Interviewer: The target is formylmethanofuran dehydrogenase subunit E from Chthonomonas, possibly just one domain of it.

Target sequence: MNTRLLPTLVTALLCGGLVSKPLPMQAETPQEWVALGQRVHGAFGSYIALGIRIGLDALQRLHAQRTEVKVTYQSGPKAPCPCVADGIMLATIATPGRGTLRVMAAPSSQPVFGIATITDMKTEQTLRYVIPASAQAFLDRCNQYSPIKRYWAVMKADPSSLYRVTLLRPTKSTKTAPPKSHPLAHAQVQPSR

Starting binder: QQQALQQFLQEQAKDFQDVMADFRKELKADPGSEALKKEVADFKKDFAAAFQLSFQKFLAQQQ

Predicted starting complex, target first:
Amino acid sequence: MNTRLLPTLVTALLCGGLVSKPLPMQAETPQEWVALGQRVHGAFGSYIALGIRIGLDALQRLHAQRTEVKVTYQSGPKAPCPCVADGIMLATIATPGRGTLRVMAAPSSQPVFGIATITDMKTEQTLRYVIPASAQAFLDRCNQYSPIKRYWAVMKADPSSLYRVTLLRPTKSTKTAPPKSHPLAHAQVQPSR
Amino acid sequence: QQQALQQFLQEQAKDFQDVMADFRKELKADPGSEALKKEVADFKKDFAAAFQLSFQKFLAQQQ
């Protein structure tokens, strides 16, 4: 019976947890996020972790539930792939099949890593996330970690180093998304590297 | 029952040890970093909260 390390580790973790706020029962654990990223994207890269963070942050700011937002994602000119969009998809359940996730085929001309526009479909409130080009080096370094540390490193980093959020002024909604959507941003990219 | 619990605890311990191994590599490269020491302390606290949730989900699956 090899029990000495496990009981000691469990006791220390449980005692440490008494001073922490518990996560809600319906939240995903870090292991669940890693598994979802591996299943849906093929790997749990730091870009996926960032997309999860952005999507969760947007739901909280908008007071929206999953399935209630529309997402448009656009890569910056030097981003290797629009893989952040898949992390936003995991967090928000904005998907191509639902018509609630669009990945623009053309990159932004702005010198950024990426831009996410997230709109609450009930209120028309819109958040714009700009990921600075400087975030790429940190995200690429995180890909050298084990998957669980990669998750925590991205989730706990200073948010100002990862994105800038602005609330766009509401506009009268007389039209749906632009008639040209670009569903074919399906290039195989290996963001976990 | 006891085998499932033991496997669950072993998987949790492995995840914790993997993260700590990565932190040890970073501390070796910058041993005096107060920012890194704070990150380690924050991780232990956050992992404990995540462990409690994982354990509650494990227990729910045993019903």
């Amino acid at each position: 019976m090899n029990t000495r390390l496990l009981p000691t580790l469990v006791t220390a973790l449980l005692c440490g947890g008494l001073v922490s706020k518990p996560l809600p029962m319906q939240a995903e654990t870090p292991q669940e996020w890693v598994a979802l990223g591996q299943r849906v994207h093929g790997a749990f890269g730091s870009y996926i972790a960032l997309g999860i963070r952005i999507g969760l942050d947007a739901l909280q700011r908008l007071h929206a539930q999953r399935t209630e937002v529309k997402v448009t994602y656009q890569s910056g000119p030097k981003a290797p792939c629009p893989c952040v969009a898949d992390g936003i998809m995991l967090a928000t359940i904005a998907t191509p099949g639902r018509g609630t996730l669009r990945v623009m085929a053309a990159p932004s001309s702005q010198p950024v890593f990426g831009i996410a526009t997230i709109t609450d479909m009930k209120t028309e409130q819109t958040l714009r996330y700009v990921i600075p080009a400087s975030a790429q080096a940190f995200l690429d370094r995180c890909n050298q970690y084990s998957p669980i540390k990669r998750y925590w490193a991205v989730m706990k980093a200073d948010p100002s180093s990862l994105y800038r959020v602005t609330l766009l002024r509401p506009t009268k909604s007389t039209k749906t998304a632009p008639p040209k959507s670009h569903p074919l941003a399906h290039a195989q990219v290996q963001p976990s590297r | 029952q006891q085998q499932a619990l033991q496997q669950f605890l072993q998987e949790q311990a492995k995840d914790f040890q993997d993260v700590m191994a990565d932190f040890r590599k970073e501390l070796k490269a910058d041993p005096g970093s107060e920012a890194l020491k704070k990150e380690v302390a924050d991780f232990k606290k956050d992992f404990a909260a995540a462990f409690q949730l994982s354990f509650q989900k494990f227990l729910a699956q045993q019903q």

Designer: All structures and binding effects here are computed predictions, not measurements.

Interviewer: The first mutant changes the binder's aspartate 15 to arginine and phenylalanine 47 to leucine. What happens?

Designer: Computed binding goes down. Originally, Asp15 rests against the target's Ile148, and Phe47 against its Leu13. The mutant cannot be placed reliably, so neither the charge reversal nor the lost ring can be singled out.

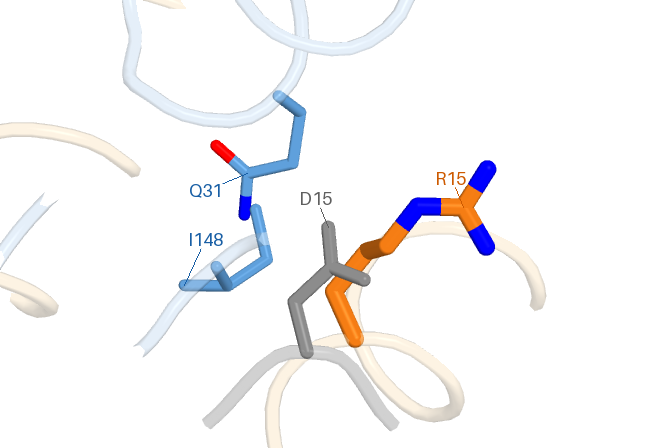
Aspartate 15 to arginine near the target's Gln31 and Ile148, with the old side chain gray, the new one orange and target residues blue. Here and below, any dashes link polar atoms that lie close in one sampled model; the text counts only contacts that most of the models share.

Interviewer: What about glutamine 1 to asparagine?

Designer: It is predicted to boost binding and becomes the running best. Neither residue holds a steady target contact. A salt bridge appears elsewhere, between binder Glu26 and target Lys156, but the contacts don't explain how shortening the first side chain would cause that.

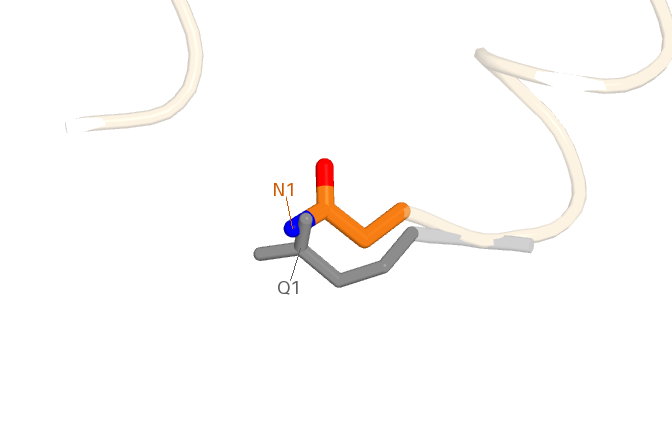
Glutamine 1 to asparagine, with the old binder laid onto the new pose and no target residue close enough to draw.

Interviewer: And aspartate 46 to histidine with glutamine 52 to histidine?

Designer: That is expected to be a much weaker binder. His46 leans on the target's Trp152, which Asp46 only grazed, but position 52 leaves target Gly17. Binder Lys57 also loses its hydrogen bond to the target's Met25 backbone and its contact with Thr29. The second helix may sit less well, through either change.

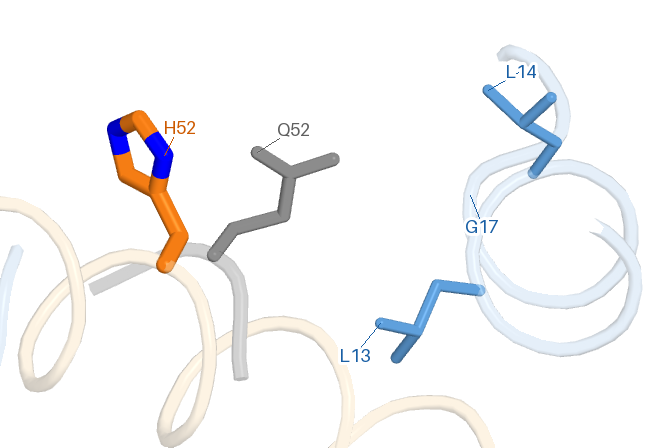
Glutamine 52 to histidine near the target's Leu13, Leu14 and Gly17.

Interviewer: How about leucine 9 to aspartate with aspartate 15 to glutamate?

Designer: The pair comes out behind in the prediction. Glu15 keeps the target's Ile148 and adds Trp152, while position 9 shifts from target Val10 to Pro7. Binder Phe51 loses target Leu13. Putting a charge against that hydrophobic helix is a plausible cost, though untested alone.

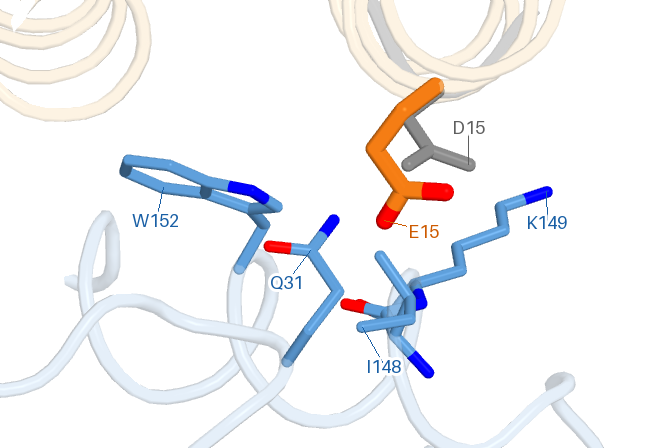
Aspartate 15 to glutamate near the target's Gln31, Ile148, Lys149 and Trp152.

Interviewer: What does alanine 50 to serine do?

Designer: It is predicted to diminish binding. Ala50 nestles against the target's Pro30 and Trp152; serine keeps only Pro30, and contacts along the binder's first helix rearrange. A hydroxyl probably suits this nonpolar spot less than a plain methyl.

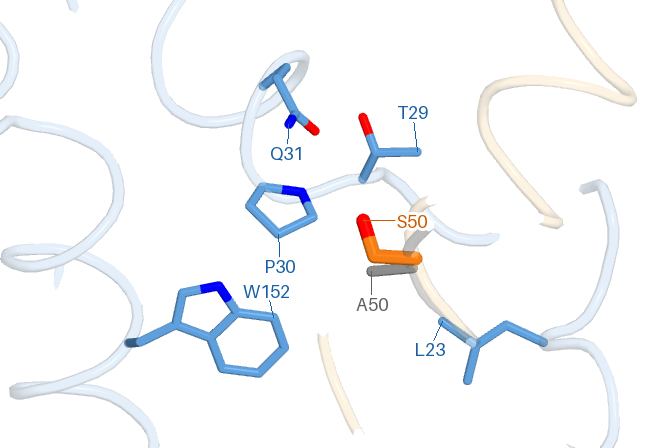
Alanine 50 to serine among the target's Leu23, Thr29, Pro30, Gln31 and Trp152.

Interviewer: And leucine 53 to methionine?

Designer: Computed binding drops sharply. Leu53 fits against a target loop, touching Leu23, Met25, Ala27 and Thr29, whereas the mutant has no dependable placement. Hydrophobicity alone seems insufficient here, and shape may matter.

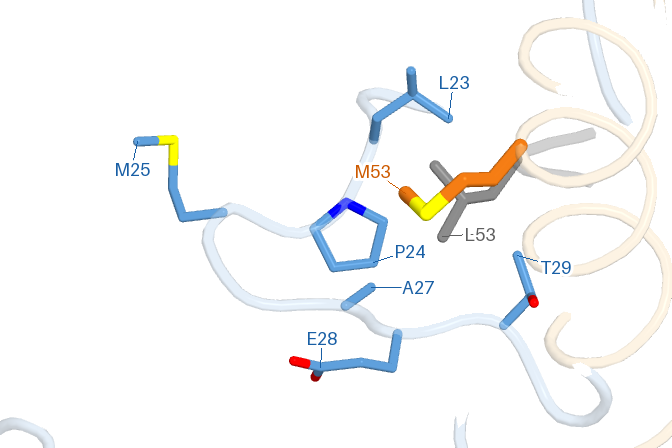
Leucine 53 to methionine beside the target loop from Leu23 to Thr29.

Interviewer: What about glutamine 17 to glutamate with phenylalanine 47 to isoleucine?

Designer: This mutant is expected to be a weaker binder. Glu17 settles against the target's Met1, which glutamine merely brushed. Phe47 touches both Leu13 and Trp152 on the target, but isoleucine reaches only Trp152, and binder Glu26 loses its salt bridge. The ring may be needed to span that gap, although both mutants lacking it carry another change.

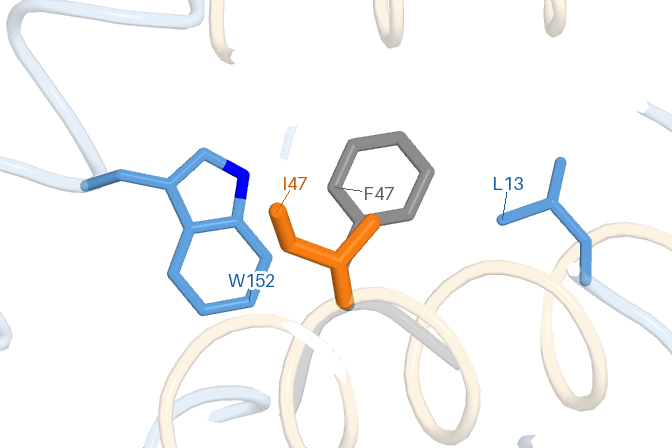
Phenylalanine 47 to isoleucine with the target's Leu13 and Trp152.

Interviewer: And aspartate 15 to asparagine with phenylalanine 16 to tyrosine?

Designer: Together they come out ahead in the prediction, and both join the running best. Asn15 stays against the target's Ile148; Tyr16 keeps target Leu9 but gives up Leu13. Binder Gln12 gains a hydrogen bond to target Gln31, and binder Val19 moves from Trp152 and Lys156 to Ile148 and Lys149. A neutral amide may sit more comfortably beside isoleucine than a charge does.

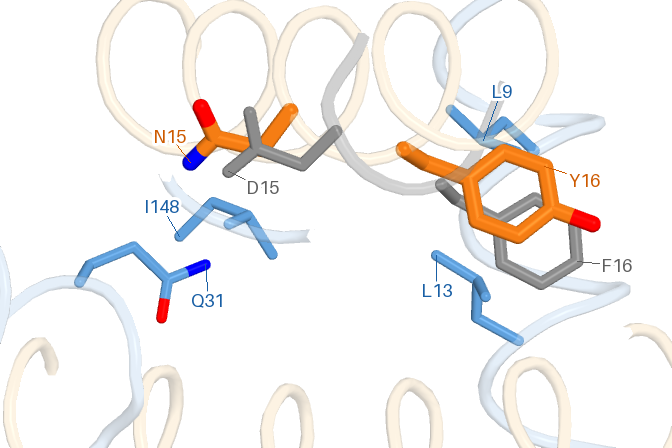
Phenylalanine 16 to tyrosine and aspartate 15 to asparagine, with the target's Leu9, Leu13, Gln31 and Ile148.

Interviewer: What if asparagine 15 goes back to aspartate, along with glutamate 26 to aspartate?

Designer: That is predicted to be deleterious. Asp15 still touches the target's Ile148, but the binder's Gln12 and Val19 lose their recent gains. Glu26 had been hydrogen bonding to target Tyr145 and pairing with Lys149; the shorter Asp26 holds neither here, though binder Asp22 picks up the lysine. Either change could be responsible.

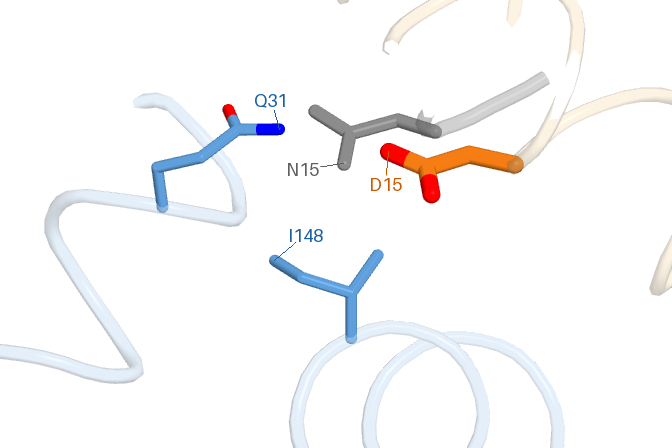
Asparagine 15 to aspartate near the target's Gln31 and Ile148.

Interviewer: How about alanine 13 to isoleucine with tyrosine 16 to tryptophan?

Designer: They are predicted to be about neutral, so the running best stands. Ala13 only skims the target's Leu6 and Leu9, while isoleucine meets Met1 and Leu5. Position 16 trades target Leu9 for Thr8. This edge appears to accept bulk without rewarding it.

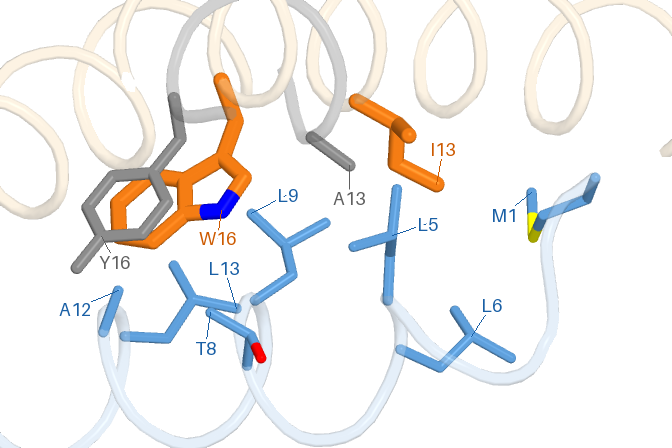
Alanine 13 to isoleucine and tyrosine 16 to tryptophan beside the target's Met1, Leu5, Leu6, Thr8 and Leu9.

Interviewer: And lysine 45 to leucine with serine 54 to aspartate?

Designer: Computed binding goes up, and both changes enter the running best. Position 45 hardly meets the target's Ser20 either way. Ser54 made only glancing contacts, but Asp54 sits against target Thr29 and hydrogen bonds to it, despite the like charge of nearby Glu32. Binder Asn15 also bonds to target Gln31, and binder Phe43 reaches Ile148. The Thr29 bond is a plausible contributor, though it isn't isolated.

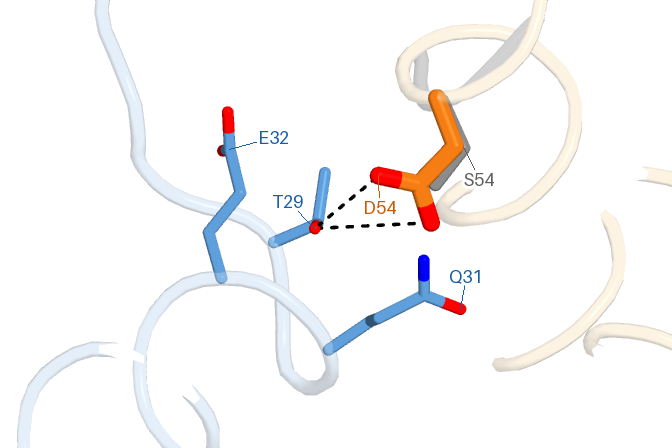
Serine 54 to aspartate with the target's Thr29, Gln31 and Glu32.

Interviewer: What about glutamate 26 to aspartate with aspartate 54 back to serine?

Designer: The mutant falls behind in the prediction. This time Asp26 keeps the hydrogen bond to target Tyr145 and the salt bridge to Lys149, so it can reach, though less snugly. Ser54 loses the bond to target Thr29, and binder Phe43 leaves Ile148. That fits a useful role for Asp54 without clearing Asp26.

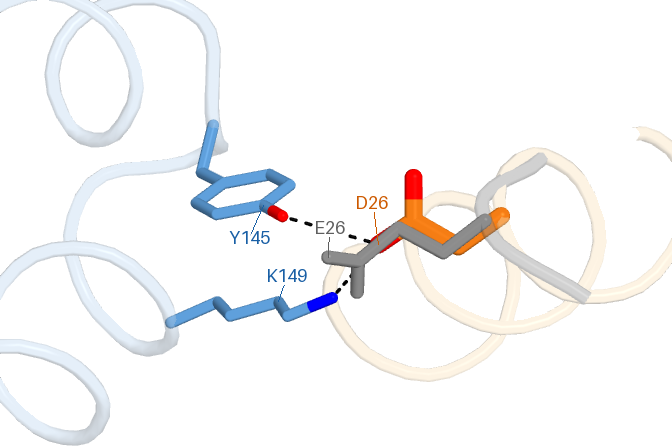
Glutamate 26 to aspartate with the target's Tyr145 and Lys149.

Interviewer: And phenylalanine 43 to leucine with leucine 53 to histidine?

Designer: Predicted binding is greatly diminished. Phe43 lies against the target's Ile148 and Trp152, and Leu53 against its Leu23 and Thr29. With both replaced, no trustworthy pose emerges. Disturbing two nonpolar contact sites may be too much, but their shares are unknown.

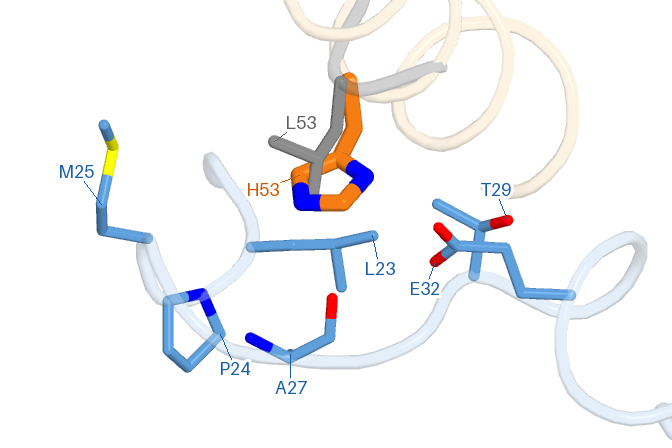
Leucine 53 to histidine, laid onto the earlier design's pose, near the target's Leu23, Met25, Ala27 and Thr29.

Interviewer: How about leucine 53 to glutamine with aspartate 54 to asparagine?

Designer: Computed binding is essentially unchanged, and the running best stays. Gln53 keeps the target's Leu23 and Thr29 and adds a hydrogen bond to its Pro24 backbone. Asn54 retains the bond to target Thr29, adds one to Gln31 and removes the charge repulsion. So position 53 can be polar, at least beside Asn54, perhaps because its amide finds a partner.

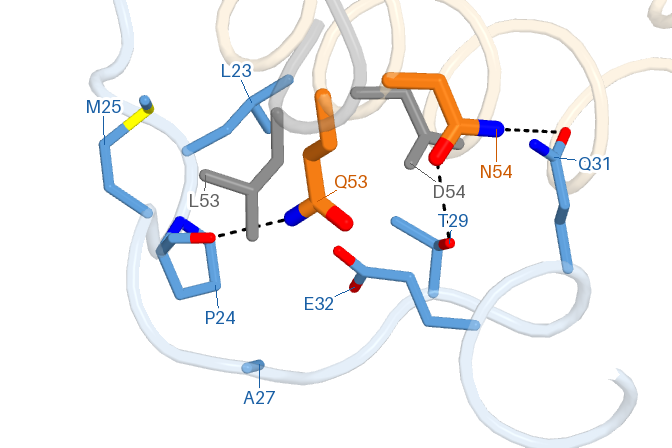
Leucine 53 to glutamine and aspartate 54 to asparagine, with the target's Leu23, Pro24, Thr29, Gln31 and Glu32.

Interviewer: And glutamate 26 to tryptophan with glutamate 39 to tryptophan?

Designer: Expect a far weaker binder, by the prediction. Trp26 abandons the target's Tyr145 and Lys149, and position 39 slides from target Trp152 to Ala157. The binder's Gln12 and Asn15 both lose their bonds to target Gln31. The large rings seem to disrupt a polar network while offering little in return.

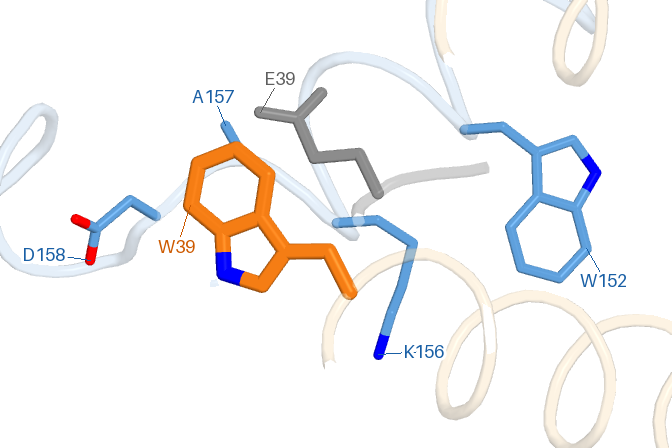
Glutamate 39 to tryptophan near the target's Trp152, Lys156, Ala157 and Asp158.

Interviewer: Which design is best overall?

Designer: The one carrying Asn1, Asn15, Tyr16, Leu45 and Asp54. It is expected to be a much stronger binder than the start, with a confidently predicted interface.

Final binder: NQQALQQFLQEQAKNYQDVMADFRKELKADPGSEALKKEVADFKLDFAAAFQLDFQKFLAQQQ

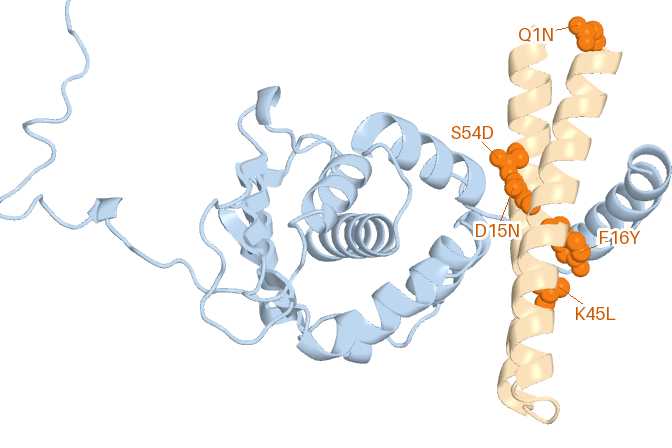
The whole final complex, with the target pale blue, the binder pale orange and side chains that differ from the start as orange spheres.

Interviewer: What does this target want from a binder?

Designer: The predictions favor a nonpolar center: binder Phe43 against the target's Ile148 and Trp152, Phe47 and Phe51 against its Leu13, and a small Ala50 against its Pro30. Binder position 53 suits leucine along the target loop, or glutamine when paired with Asn54.

Around that center, they favor polar partners: neutral amides at binder positions 12 and 15 for target Gln31, glutamate at 26 for target Tyr145 and Lys149, and aspartate or asparagine at 54 for target Thr29. Binder Asp46 and Lys57 pair with the target's Lys156 and Glu32, respectively.

They argue against serine at binder position 50 and methionine at 53. More tentatively, since these came in pairs, avoid charge at 9 or 15, losing the rings at 43 or 47, histidine at 46, 52 or 53, and tryptophan at 26 or 39.